Researcher: The target is nitrilotriacetate monooxygenase component B.

Target sequence: MDTIDTLALQAINAENPREIRNLLGQFATGVTVITTRGKDGRKIGMTANSFSSLSLDPPLILWSLSKTAPSLPDFVEAKYFAIHMLAQEHHQLSGHFARGAEDKFAGIAHQQCNAGVPILSDALATLVCRNVNQYEGGDHLIFIGQIEQYQQRQGEPLVFHAGKYRIAAEHPELAH

Starting minibinder: DYYKIIVYTNEYFEFFDEMFNEETEKEIYKLFKVKPEEGSLLQKVYSKKLENGQWEYVLVLKR

Predicted starting complex, target first:
Amino acid sequence: MDTIDTLALQAINAENPREIRNLLGQFATGVTVITTRGKDGRKIGMTANSFSSLSLDPPLILWSLSKTAPSLPDFVEAKYFAIHMLAQEHHQLSGHFARGAEDKFAGIAHQQCNAGVPILSDALATLVCRNVNQYEGGDHLIFIGQIEQYQQRQGEPLVFHAGKYRIAAEHPELAH
Amino acid sequence: DYYKIIVYTNEYFEFFDEMFNEETEKEIYKLFKVKPEEGSLLQKVYSKKLENGQWEYVLVLKR
Repeated sequence: MDTIDTLALQAINAENPREIRNLLGQFATGVTVITTRGKDGRKIGMTANSFSSLSLDPPLILWSLSKTAPSLPDFVEAKYFAIHMLAQEHHQLSGHFARGAEDKFAGIAHQQCNAGVPILSDALATLVCRNVNQYEGGDHLIFIGQIEQYQQRQGEPLVFHAGKYRIAAEHPELAH
Repeated sequence: DYYKIIVYTNEYFEFFDEMFNEETEKEIYKLFKVKPEEGSLLQKVYSKKLENGQWEYVLVLKR
């Protein structure tokens, strides 16, 4: 029996954030915009790809944000936040919410839920979540949200992989 | 080796670290009006709101 023993493990360099980011980017993700209201009533929105499912019962999700992010205190204090899963046509919207601006919502179609959280139009899916818990994870906080309301539509997701926006395609061996 | 560029401004900027790429790096340099040394690679951006109301941004770069 032939075996291939090709382990090429190398130690992680904790002093090289770019290398770590490039490594983690091998894992393809969807893209979200996460919204809330600050204590002063300001609308807050942030592009993130750290979203993950967590639990079915109760219905929980998680996402994480850097402890040094300017919006961190607003998300910590918020009672509710909304997760918007972006569709493949939303790469510019993703870029828009991924950078600073005093009013990111100027010129962006949105409404609000009963709790006052901004709800973006045309997301592939939107989850309105109660902010139920936070945990530390190194230089980030992990936010746990319990899904209370949602909406969704037909469409294809925006994908992020290897530092680039991508689209999803059916595997060719499974495509009809 | 690593070096830092420190920027003080009244403007609010926010970036999601995990999604940095070449386009984001160029945009960050443009927004902060900085010119890193040729060949430098952006590693991380830290932000801190100061007592005087200004923002301090620290760009960590590798030559």

Modeller: All structures and binding outcomes here are computational predictions, not measurements.

Researcher: What happens in the first round, with F16M and E18R in the binder?

Modeller: Predicted affinity is about the same, so the starting design stays. Both positions lie in a loop. Methionine keeps the phenylalanine's contact with target M46 and A48 but loses T47 and L65. Arginine trades the glutamate's hydrogen bond to target H140 for one to S64. The changes may each be neutral, or they may cancel.

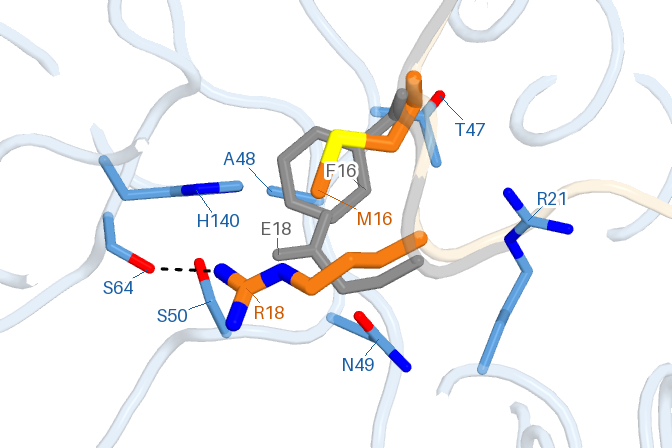
F16M and E18R near target A48, S64 and H140, with old side chains gray, new ones orange and target residues blue. In every panel, a dashed line is a polar contact in that particular model; the text follows the consensus of the predictions, so the two can differ.

Researcher: What about F20I, further along that loop?

Modeller: It scores level with the start and is not kept. Phenylalanine rests against target R21, which the smaller isoleucine only grazes. Binder Y46 gains contact with target T68, possibly compensating.

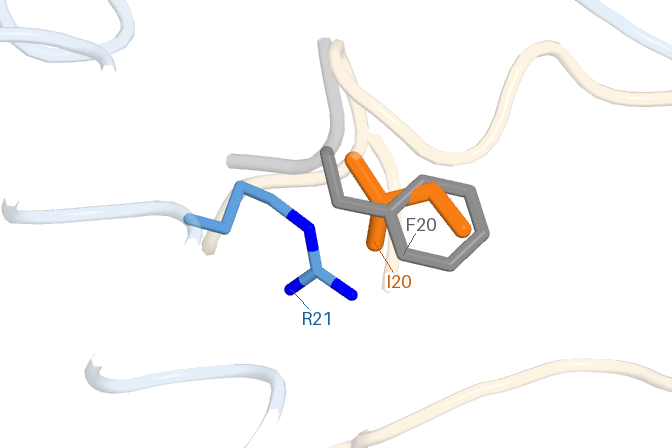
F20I beside target R21.

Researcher: And F16D?

Modeller: There is no clear predicted gain or loss, so F16 stays. Aspartate keeps target M46 but gives up T47, A48 and L65. Elsewhere, binder Y12 gains a hydrogen bond to the target's S71 backbone, binder F15 meets target G100, and binder E11 approaches the like-charged target E102. Despite its broad contact, the ring seems dispensable here.

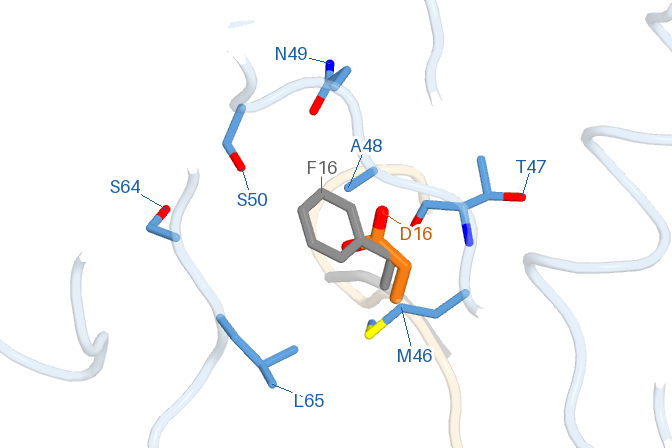
F16D among target M46, T47, A48 and L65.

Researcher: How do E14G and E25Q fare together?

Modeller: They bring a large predicted loss. Binder E14, in the loop, fits against target M46, P70 and S71, hydrogen-bonds to S71's side chain and backbone, and pairs backbones with G100. Binder E25, on the helix, forms a salt bridge with target R18. Glycine removes a side chain and glutamine a charge, so either could matter. The variant has no reliable modelled placement from which to read new contacts.

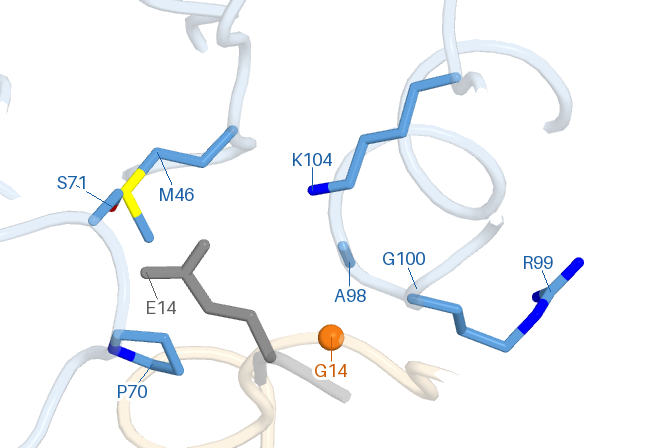
E14G near target M46, P70, S71 and G100.

Researcher: What comes of E18G with M19A?

Modeller: Predicted affinity decreases, and the binder's position becomes uncertain. Binder M19 normally nestles among target V31, T47, A48, N49 and F160, a partly hydrophobic patch that alanine is probably too short to fill. Glycine also cannot make E18's side-chain hydrogen bond to target H140, so the cause may be shared.

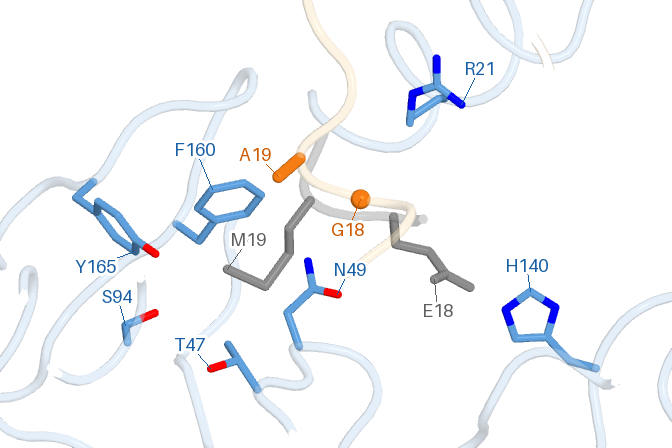
M19A and E18G with target T47, N49, H140 and F160.

Researcher: And M19L with L41F?

Modeller: This pair is predicted to bind worse, with no dependable pose. Leucine is hydrophobic but branched, and may fit near target F160 less well than flexible methionine. Equally, a ring at binder position 41, on the second strand, could disturb the contact L41 makes with target R18.

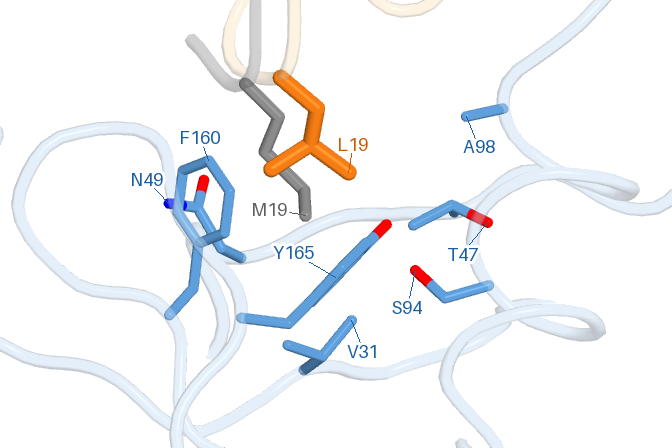
M19L among target V31, T47, N49 and F160.

Researcher: What does the round with E14T and F16G show?

Modeller: A predicted loss, and the binder cannot be placed with confidence. Threonine may not reach target S71 as glutamate does, while glycine removes the ring lying against target M46 and A48 and may loosen the loop. Since binder position 16 tolerates aspartate, losing the ring is unlikely to be the whole explanation.

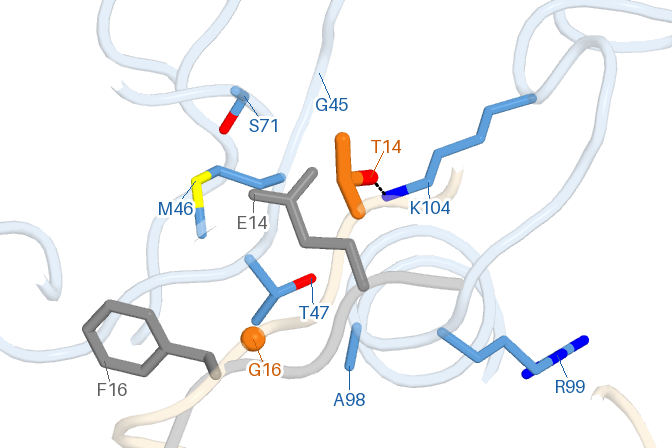
E14T and F16G near target M46, T47 and S71.

Researcher: How about E14Y and S47V?

Modeller: The variant scores far below the start, which remains the best design so far. Its pose is unresolved, but tyrosine may be too bulky for E14's place beside target P70 and S71. Binder S47, on the second strand, touches P70 and hydrogen-bonds to the target's T68 backbone, and valine has no hydroxyl to offer there.

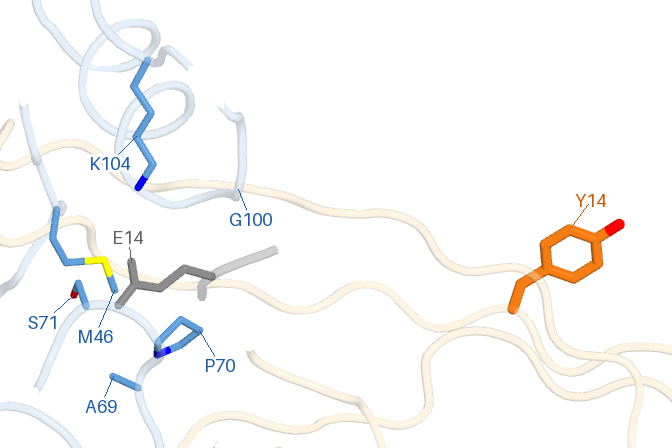
E14Y, laid onto the earlier design's pose, near target M46, P70 and S71.

Researcher: What happens with E18F and Y46L?

Modeller: Predicted affinity increases, making this the best design so far. Binder F18 gives up the hydrogen bond to target H140 but still lies against it and now reaches target L24, suggesting that this spot suits a hydrophobic ring. Binder D17 picks up a hydrogen bond to H140, while binder K44 loses its salt bridge to target D139. Binder position 46 only brushes target T68 before and after. The contacts point toward F18, but neither change is tested alone, and both carry forward.

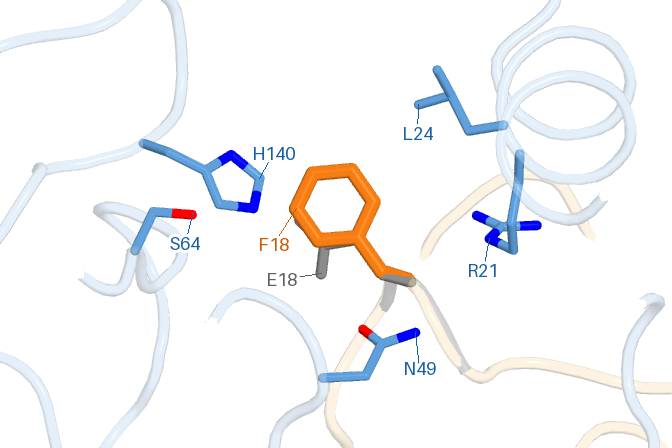
E18F beside target L24 and H140.

Researcher: On that design, what do E14D and F20S do?

Modeller: They cause a large predicted loss and leave no trustworthy pose. Aspartate keeps the charge but is a carbon shorter, so it may miss the hydrogen bonds to target S71. Serine also removes the ring that lies against target R21.

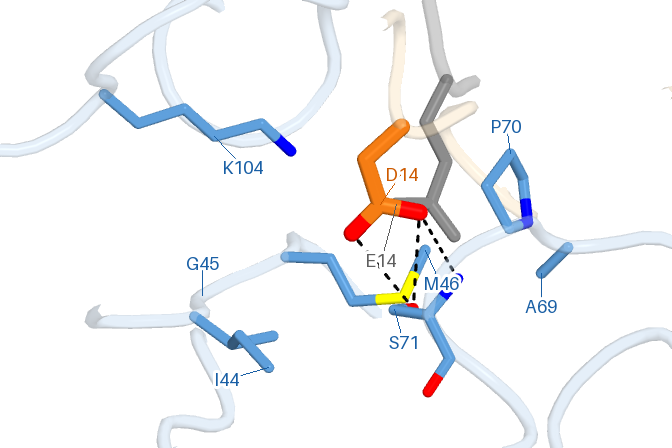
E14D near target M46, P70 and S71.

Researcher: And F16K with L42D?

Modeller: That scores below the best design so far, and the binder shifts. Lysine leaves F16's patch around target M46 and A48 and merely skims target R21, D139 and H140. Binder position 42 swaps a backbone hydrogen bond to target R18 for a salt bridge. Binder E11 gains a salt bridge to target R99, and binder Y12 hydrogen-bonds to target T68 and G100, but binder Y2, F13 and E14 lose contact with target E15, G100 and M46, respectively. The new polar contacts apparently do not repay the rearrangement.

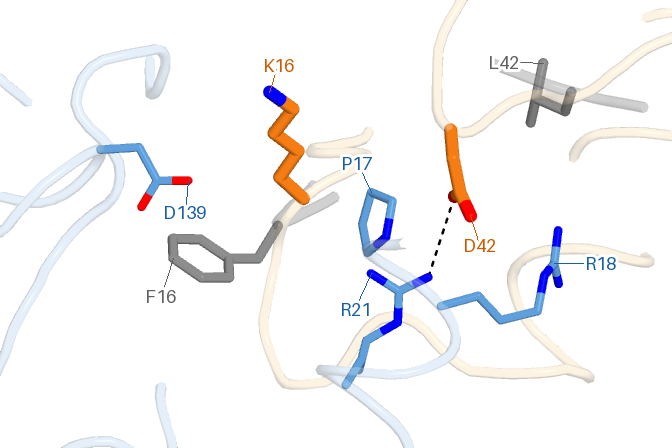
F16K and L42D near target R18, R21 and D139, with the old binder laid onto the new pose.

Researcher: What about D17S and L41D?

Modeller: The design is predicted to bind worse. Serine keeps the hydrogen bond to target H140, but the backbone bond to target R21 disappears. Binder D41 still touches target R18, without forming a salt bridge. Either the missing bond or the loss of leucine's hydrophobic surface could be responsible.

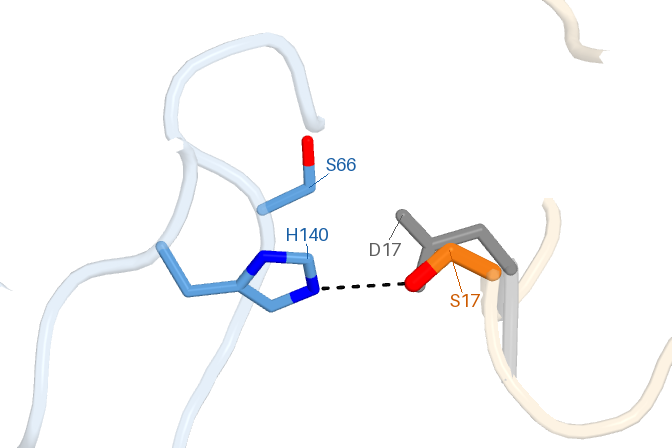
D17S beside target S66 and H140.

Researcher: How does F18H with S47R compare?

Modeller: Predicted affinity decreases sharply, and the pose is uncertain. Histidine is more polar than phenylalanine and may suit target L24 less well. Arginine may crowd the spot where the small serine meets target T68 and P70.

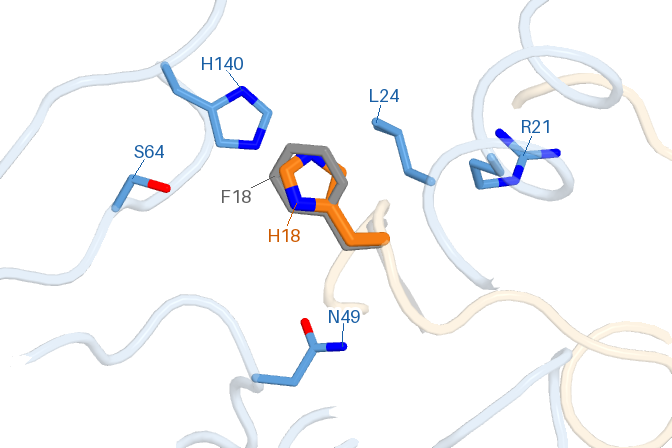
F18H near target L24 and H140.

Researcher: And Y12I, in the binder's loop?

Modeller: It gives a predicted gain and is carried forward. Tyrosine touches target P70, A101 and E102, whereas isoleucine keeps only P70. Binder F16 adds contact with target S50, and binder S47 loses contact with P70. A compact hydrophobic side chain may let the loop settle better, but the contacts do not clearly explain the gain.

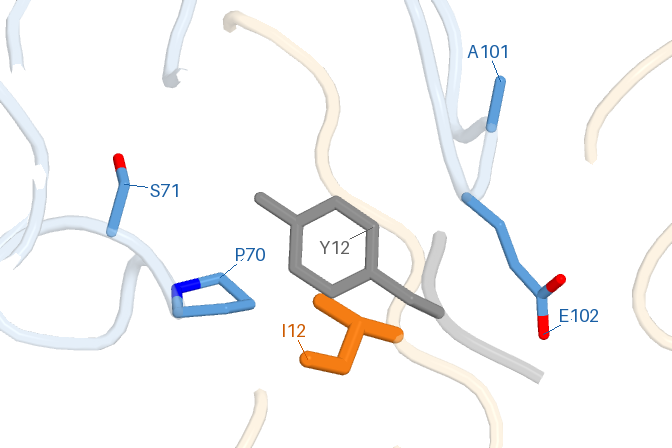
Y12I with target P70, A101 and E102.

Researcher: What do F20I and L42F do from there?

Modeller: Together they score above the best design so far, and both are kept. Binder I20 lies against target R21 and adds a backbone hydrogen bond to it. Binder F42 retains leucine's backbone bond to target R18, with no new contact for its ring. F20I alone is neutral in the starting design, so the predicted gain may come from L42F, the pairing or the altered background.

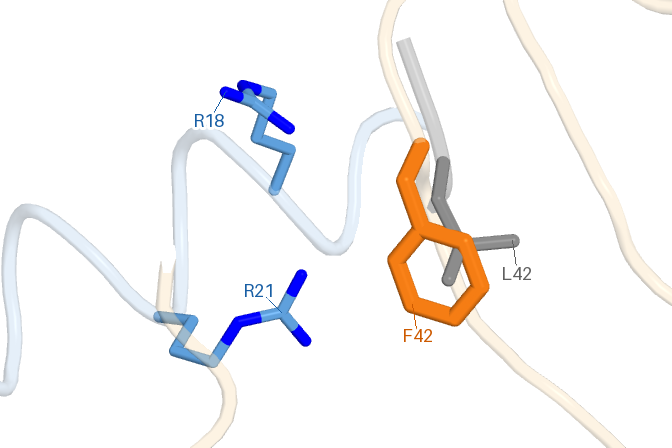
L42F beside target R18 and R21.

Researcher: And E14V with E23D?

Modeller: That variant is predicted to bind far worse, with no reliable placement. Valine cannot make glutamate's side-chain hydrogen bonds to target S71. Binder E23, on the helix, hardly reaches target R99, so E14V is the likelier cause, though it is not isolated.

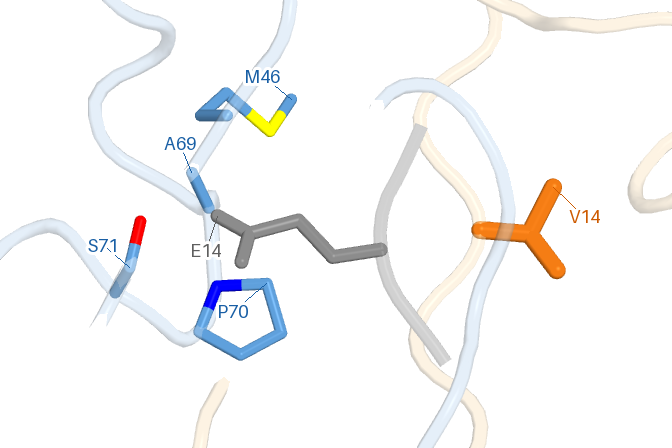
E14V, laid onto the earlier design's pose, near target M46, P70 and S71.

Researcher: Which design is best overall?

Modeller: The one carrying Y12I, E18F, F20I, L42F and Y46L. It is predicted to bind far better than the start, with a confidently modelled interface.

Final sequence: DYYKIIVYTNEIFEFFDFMINEETEKEIYKLFKVKPEEGSLFQKVLSKKLENGQWEYVLVLKR

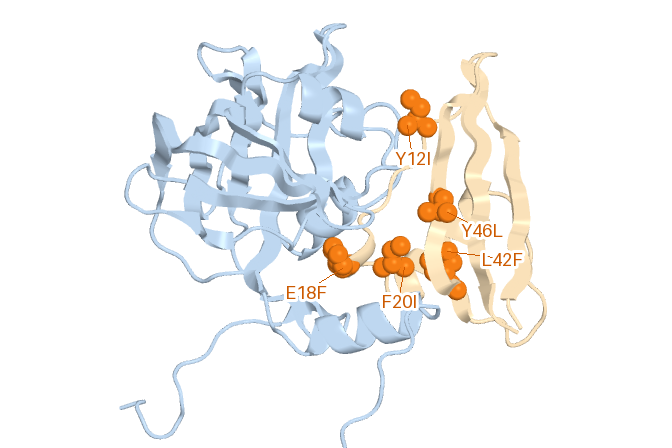
The whole final complex, with the target pale blue, the binder pale orange and side chains that differ from the start as orange spheres.

Researcher: So what does this target want from a binder?

Modeller: The predictions favor a binder loop that combines precise hydrogen bonding with hydrophobic contact: glutamate at 14 against target S71, methionine at 19 near target V31 and F160, phenylalanine at 18 by target L24 and H140, and isoleucine at 12 on target P70. Binder position 16 is more forgiving, accepting aspartate, or methionine alongside E18R. Binder I20 and strand residues 41 to 43 hold target R18 and R21, largely through backbone hydrogen bonds, and I20 with F42 is the favored pair. On the helix, binder E25 and E27 supply salt bridges to target R18 and R99.

The predictions argue against replacing binder E14, even with aspartate, or M19, even with leucine. They also disfavor valine or arginine at 47, and aspartate at 41 or 42 despite the target's nearby arginine. All these warnings come from paired changes, so blame on any single position is an inference, best supported for E14.